# Swaps in a nanobody against Bacillus subtilis YozK

The target was the DNA repair protein homolog YozK from Bacillus subtilis.

Target sequence: MTDYSQFPRENILCVDMKSFYASVSAVAMGLNPLTCYLAVVGNTDRQGSVVLAASPALKKDFGIKTGSRLFEIPEDPRIYIVNPQMKLFIRVSTEITKLFYRFVPEKCVHTYSID

Starting nanobody, numbered sequentially along the chain: EVQLVESGGGLVQAGGSLRLFCAASGFPVSTYIMAWLRQAPGKRREWVADILSERRINYADSVKDRFTISRDNAKNTVSLQMNSLKPEDTAIYFCARARYIIIGPARDQPSLYSYWGQGTQVTVSS

Backbone model:
Amino acid sequence: MTDYSQFPRENILCVDMKSFYASVSAVAMGLNPLTCYLAVVGNTDRQGSVVLAASPALKKDFGIKTGSRLFEIPEDPRIYIVNPQMKLFIRVSTEITKLFYRFVPEKCVHTYSID
Amino acid sequence: EVQLVESGGGLVQAGGSLRLFCAASGFPVSTYIMAWLRQAPGKRREWVADILSERRINYADSVKDRFTISRDNAKNTVSLQMNSLKPEDTAIYFCARARYIIIGPARDQPSLYSYWGQGTQVTVSS
Repeated sequence: MTDYSQFPRENILCVDMKSFYASVSAVAMGLNPLTCYLAVVGNTDRQGSVVLAASPALKKDFGIKTGSRLFEIPEDPRIYIVNPQMKLFIRVSTEITKLFYRFVPEKCVHTYSID
Repeated sequence: EVQLVESGGGLVQAGGSLRLFCAASGFPVSTYIMAWLRQAPGKRREWVADILSERRINYADSVKDRFTISRDNAKNTVSLQMNSLKPEDTAIYFCARARYIIIGPARDQPSLYSYWGQGTQVTVSS
């Protein structure tokens, strides 16, 4: 796919890493990343702790997203709270980036001055 | 009304055993993770064990192979069998209901539990 900065439509791969870290965590625990309720929370010693990543189903069904606070998560025995696995997140992010470079080996930005 | 009442604490010699009980009311224990936590004098509350089902049981490394958590759904109770007790096990033991399914080392954070019992003292003498 060629990327044209002059044109209104471009083929750009965008990956939202926010929900991806929740999906990585879910898969590591043998959960279905699409249907599970999971939040990655960095510090659980207080109710104001921040959700760093939320699974798609948690966002859809409970409105919980990156930036939500722990106290906004209703008590529900189906919801998983996990600590960040930063080494795993970095490794997976690196592998995904390497895959993207294989599918976009060369970006050509063409400015057409002929018009 | 949700209540948790612990019992079974006491004084025991090192190497001995005790069995703690947590009687729950106002909810079925089978629907939540139920946990035991403990607090020694001058220390933070420490997670000991939890149970969601017979296949979903977890123990802190310090008590693994010595303590056994179990649940009786008909009596709505959770138990902690404590064997090979050490002076380091001396603490107030609390039964708690988890708000969520907690994974990882942060299981000892009080904000993750919605209800607590008043605790039962366990003292292990040398």

All structures and binding effects described here were predicted by a model, and none was measured in an experiment.

## Round 1: Q109A

Q109A, in CDR3, was predicted to be neutral. The binder's Gln109 had no consistent partner, whereas alanine lay against target Arg46, as did the neighbouring binder Pro110. Binder Ser111 also hydrogen-bonded to that arginine's backbone. These additions brought no evident advantage, so the starting design remained the current lead.

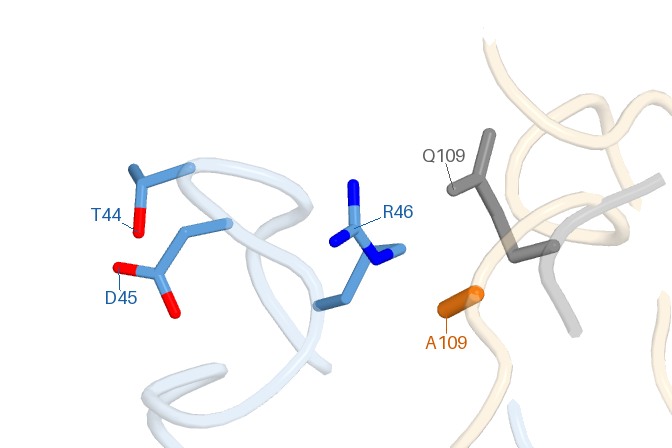
Q109A near target Thr44, Asp45 and Arg46, with the old side chain gray, the new one orange and target residues blue. The close-ups each come from a single predicted structure, whose polar contacts are dashed; the discussion ignores those that don't recur across predictions.

## Round 2: I103L

The CDR3 swap I103L scored below the current lead and was dropped. Both side chains touched target Met29, Tyr80 and Val82, and the backbone hydrogen bond to target Ile81 survived. Isoleucine branches at its beta carbon and favors extended backbones, so it may have better suited this pairing with a target strand.

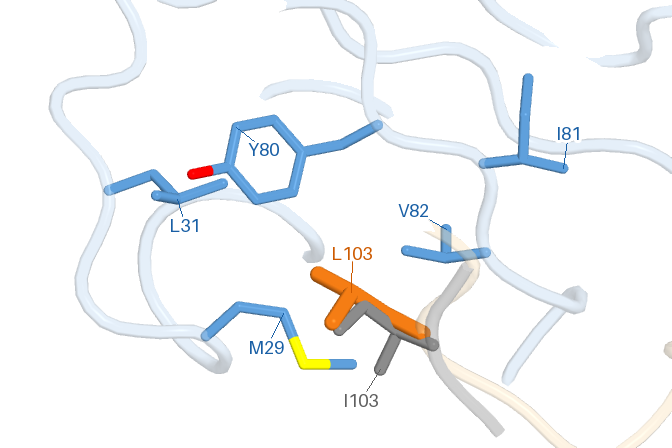
I103L among target Met29, Tyr80, Ile81 and Val82.

## Round 3: Q109S

Q109S was expected neither to help nor to hurt. Unlike glutamine, serine formed hydrogen bonds with Thr44 and Asp45 in a target loop. Such bonds replace bonds to water, which may have offset their value. The swap was not kept.

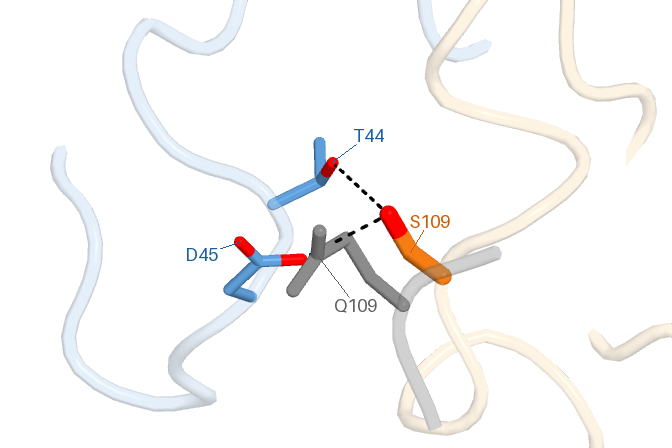
Q109S beside target Thr44 and Asp45.

## Round 4: L112S

With L112S in CDR3, the nanobody was expected to be a far weaker binder. Its Leu112 had only grazed target Leu70, yet the serine variant could not be placed reliably and was discarded. So light a contact hardly explained the loss; perhaps leucine also supported the loop's shape.

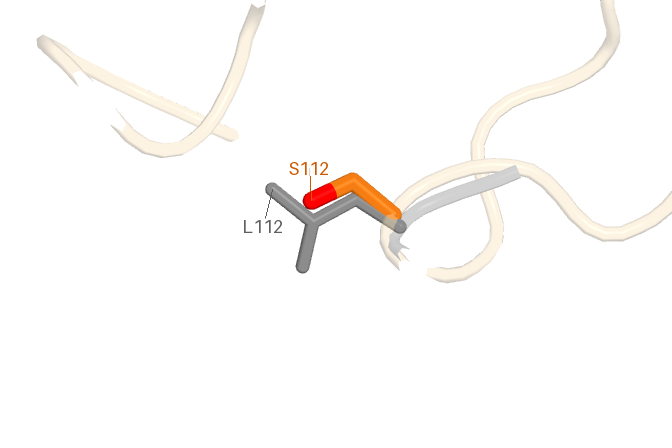
L112S, with the old binder overlaid on the new pose.

## Round 5: T31N and S114D

Together, T31N in CDR1 and S114D in CDR3 were predicted to be strongly deleterious and were rejected. Binder Thr31 had brushed target Pro77, while binder Ser114 had hydrogen-bonded to target Glu75. No dependable complex emerged. Repulsion between the new aspartate and that glutamate was plausible, but neither swap was tested alone.

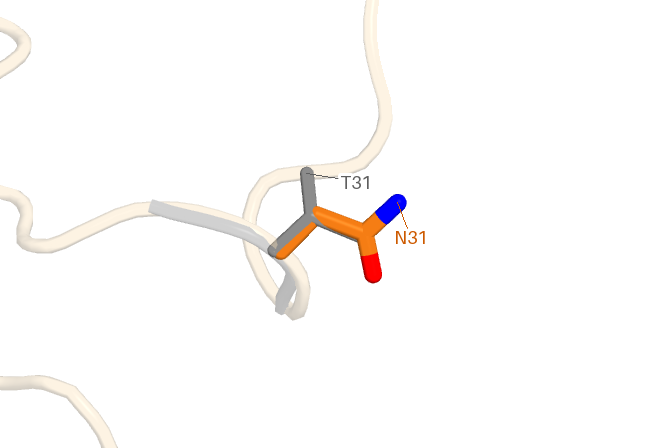
T31N, with the old binder superposed on the new pose.

## Round 6: R99L

R99L, in CDR3, scored far below the current lead and was set aside. Binder Arg99 had rested against target Glu75 and shared a backbone hydrogen bond with target Asp76. With leucine, the binding geometry became uncertain. Arginine's long, positively charged side chain probably suited this acidic loop better.

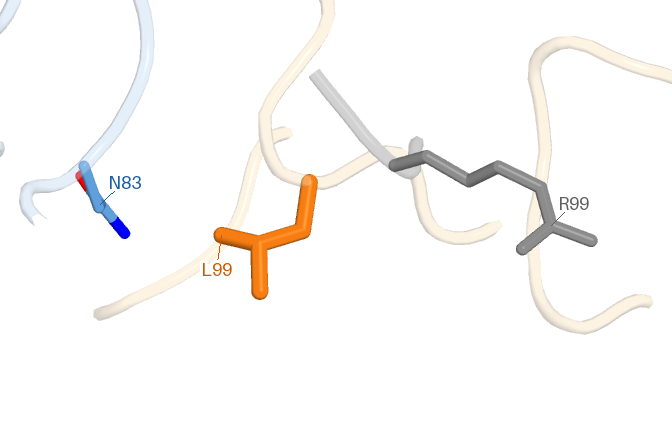
R99L near target Asn83, with the old binder overlaid on the new pose.

## Round 7: I103P

I103P was expected to hurt badly and was not adopted. Isoleucine had covered target Met29, Tyr80 and Val82 while pairing with the backbone of target Ile81; the proline variant found no convincing placement. Proline lacks an amide hydrogen and restricts the backbone, so it probably disrupted the strand pairing.

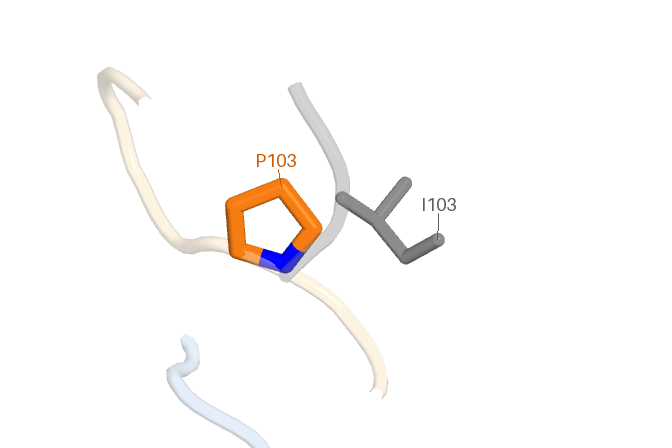
I103P, with the old binder superposed on the new pose.

## Round 8: R99K and S114D

Combining R99K with S114D was predicted to be severely deleterious, leaving the current lead unchanged. Both original residues had contacted target Glu75, and the variant had no trustworthy pose. Lysine preserved the positive charge, and aspartate had now appeared in two poor pairs, which cast suspicion on S114D without isolating it.

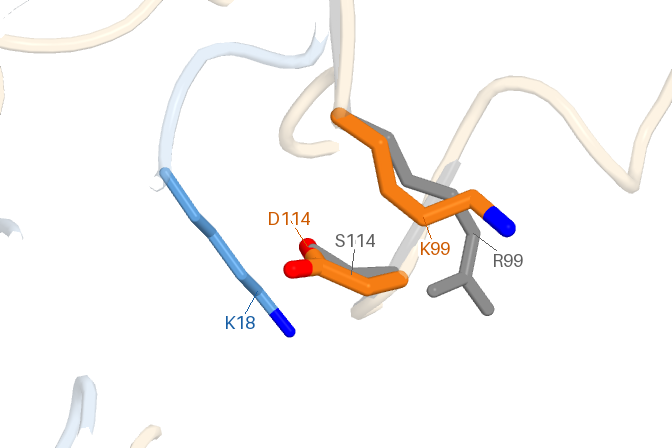
R99K and S114D with target Lys18, the old binder overlaid on the new pose.

## Round 9: P105E and Q109A

The nanobody carrying P105E and Q109A, both in CDR3, was expected to be a stronger binder and became the current lead. Its Glu105, like the proline before it, only skimmed target Asn83, while its Ala109 gained a contact with target Thr44. Elsewhere, binder Ile33 replaced binder Tyr32 against target Pro77.

Because Q109A alone had been neutral, the gain probably required P105E, by itself or in combination. Removing proline may have let the loop settle differently, though the contacts did not establish this.

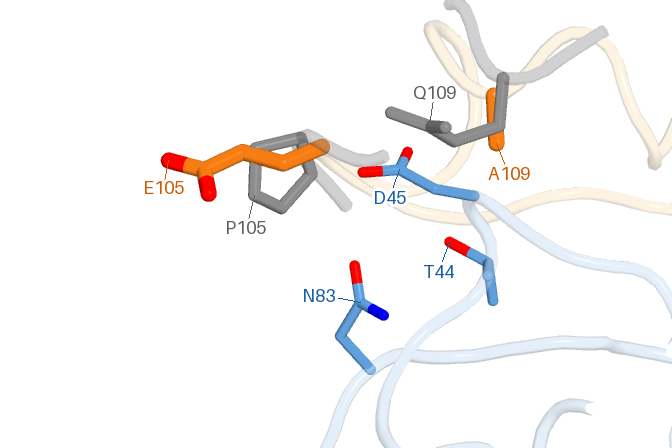
P105E and Q109A near target Thr44, Asp45 and Asn83.

## Round 10: L112T

L112T scored far below the current lead, so leucine stayed. In this background, binder Leu112 nestled against target Thr44, Leu70 and Ile81, and threonine left the complex poorly defined. Both small polar replacements had now fared badly, suggesting a need for hydrophobic bulk.

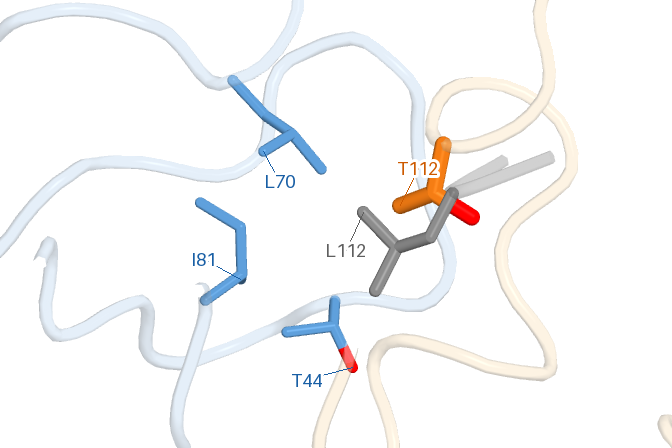
L112T beside target Thr44, Leu70 and Ile81.

## Round 11: A98Y and S111L

The CDR3 pair A98Y and S111L was expected to hurt greatly and was abandoned. Binder position 98 scarcely reached target Glu75 with either side chain. Binder Ser111 had hydrogen-bonded to target Thr44 and Gln47, whereas leucine merely leaned on Gln47. Lost polar contacts or crowding by tyrosine could have been responsible.

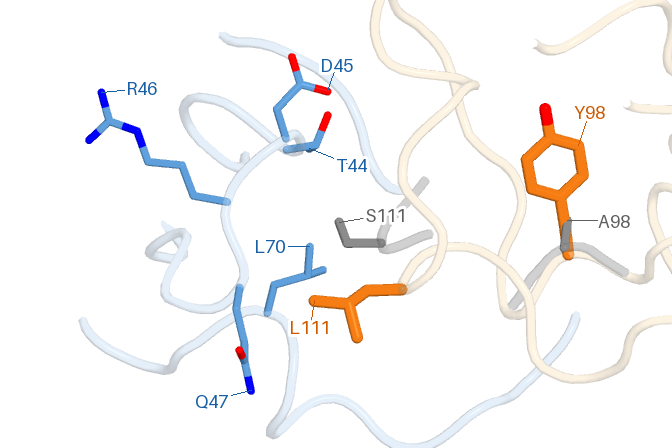
A98Y and S111L, with target Thr44, Asp45, Arg46, Gln47 and Leu70.

## Round 12: A109S

A109S was predicted to be beneficial, and the current lead now carried Glu105 and Ser109. Serine preserved alanine's packing against target Thr44 and added hydrogen bonds to target Thr44 and Asp45. Serine had bonded to the same partners without benefit in round 3, when it replaced glutamine and binder Pro105 was present, so its value apparently depended on the surrounding loop.

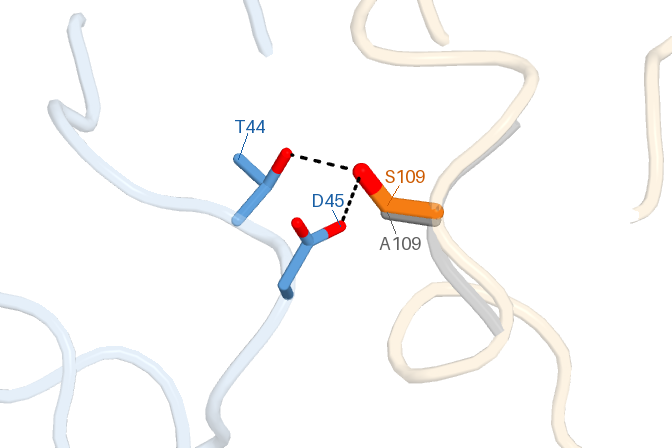
A109S beside target Thr44 and Asp45.

## Round 13: E105L

E105L scored slightly above the current lead and was carried forward with Ser109. Where glutamate had hardly reached target Asn83, leucine fitted against target Asn43, Thr44, Ile81, Val82 and Asn83. New backbone hydrogen bonds linked binder Ile103 to target Asn83 and binder Ala106 to target Thr44.

Leucine is easier to bury than a charged side chain, which probably helped. Losses elsewhere, including a salt bridge from binder Arg44 to target Asp45, may have limited the gain.

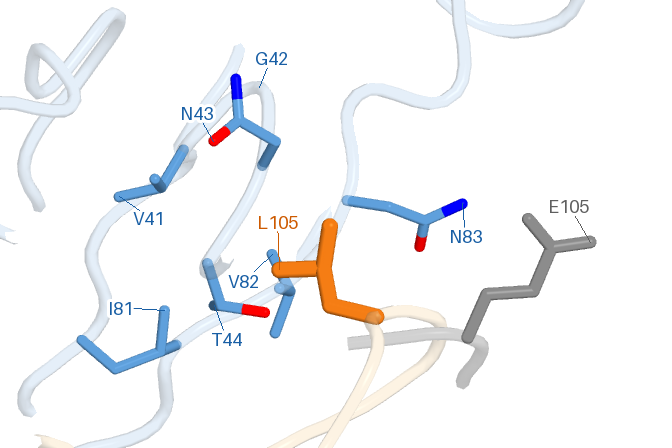
E105L among target Asn43, Thr44, Ile81, Val82 and Asn83.

## Round 14: L105F

L105F was predicted to be neutral, and leucine was retained. The aromatic ring reached target Val41 and Gly42 but gave up target Ile81, while binder Ala106 lost its bond to target Thr44. The site seemed to accept a larger hydrophobic group without rewarding it.

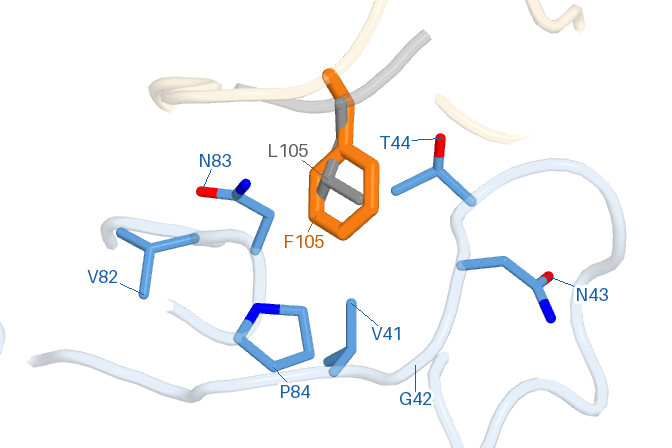
L105F among target Val41, Gly42, Asn43, Thr44, Val82 and Asn83.

## Round 15: Y100L

After the CDR3 swap Y100L, the nanobody was expected to be a much weaker binder and was discarded. Its Tyr100 had hydrogen-bonded to the backbone of target Ile73 and pressed against target Ile73, Pro74, Ile79 and Ile81. The leucine variant had no reliable placement. Ring and hydroxyl were removed together, so either or both may have mattered.

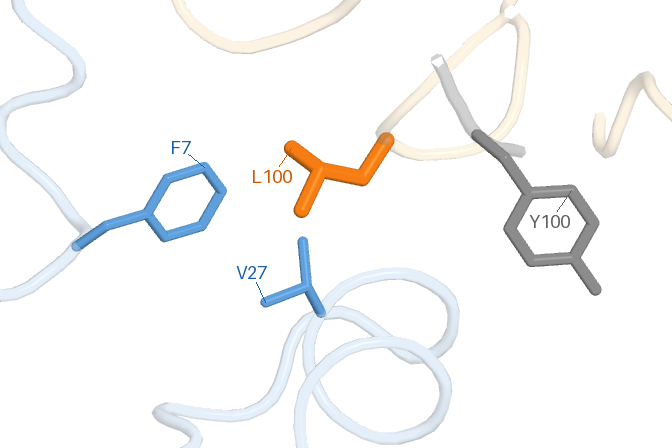
Y100L with target Phe7 and Val27, the old binder overlaid on the new pose.

## Round 16: L105I

L105I was expected to hurt and was not taken forward. Isoleucine kept most of leucine's partners but lost target Asn43, and binder Arg56 in CDR2 lost its hydrogen bond to target Tyr80. Leucine and phenylalanine both branch farther from the backbone, a shape that may have fitted this site better.

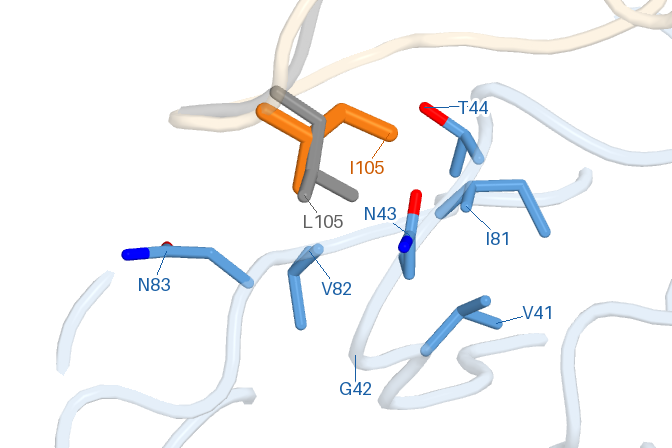
L105I among target Asn43, Thr44, Ile81, Val82 and Asn83.

## Round 17: S114K

S114K scored about level with the current lead and was not kept. Serine's hydrogen bond to target Glu75 gave way to simple packing by lysine. No salt bridge appeared, which may explain why the complementary charge added nothing.

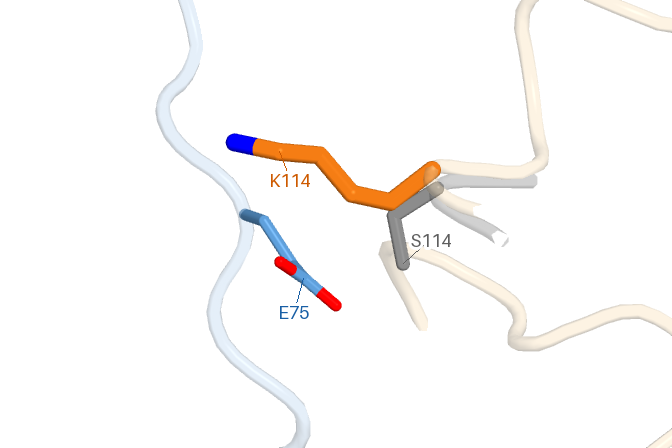
S114K beside target Glu75.

## The final design: P105L and Q109S

The best design came from round 13. It differed from the start by P105L and Q109S and was expected to be a far stronger binder, with a confidently modelled interface.

Final sequence: EVQLVESGGGLVQAGGSLRLFCAASGFPVSTYIMAWLRQAPGKRREWVADILSERRINYADSVKDRFTISRDNAKNTVSLQMNSLKPEDTAIYFCARARYIIIGLARDSPSLYSYWGQGTQVTVSS

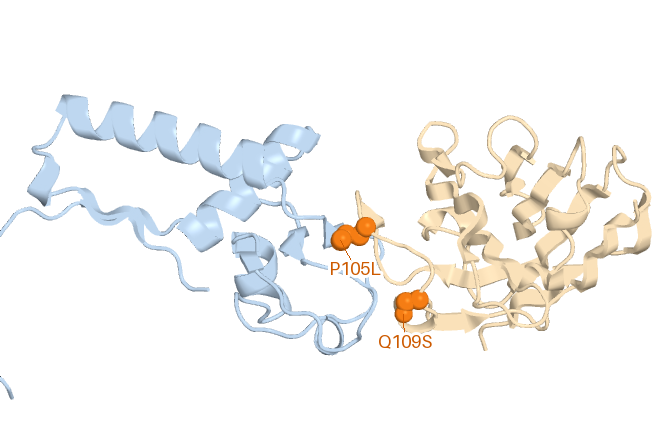
The whole final complex, with the target pale blue, the binder pale orange and the side chains changed by P105L and Q109S as orange spheres.

## What YozK wanted from a binder

The predictions favored an interface carried by CDR3, with binder Ile101 and Ile103 pairing along the target backbone at Ile79, Ile81 and Asn83. Binder Tyr100 supplied a ring and a hydrogen bond near target Ile73. Binder Arg97 formed a salt bridge with target Glu75, flanked by binder Arg99 and Ser114.

Among the binder's hydrophobic positions, the predictions preferred isoleucine at 103, leucine or phenylalanine at 105, and leucine at 112. Serine was favored over alanine at 109 once Pro105 was gone, although its hydrogen bonds were not among the final modelled contacts. Position 114 accepted serine or lysine.

The predictions disfavored leucine at binder positions 99, 100 and 103, proline at 103, isoleucine at 105, and small polar residues at 112. Aspartate at 114 and the A98Y and S111L combination also looked worth avoiding, though that evidence came only from paired swaps.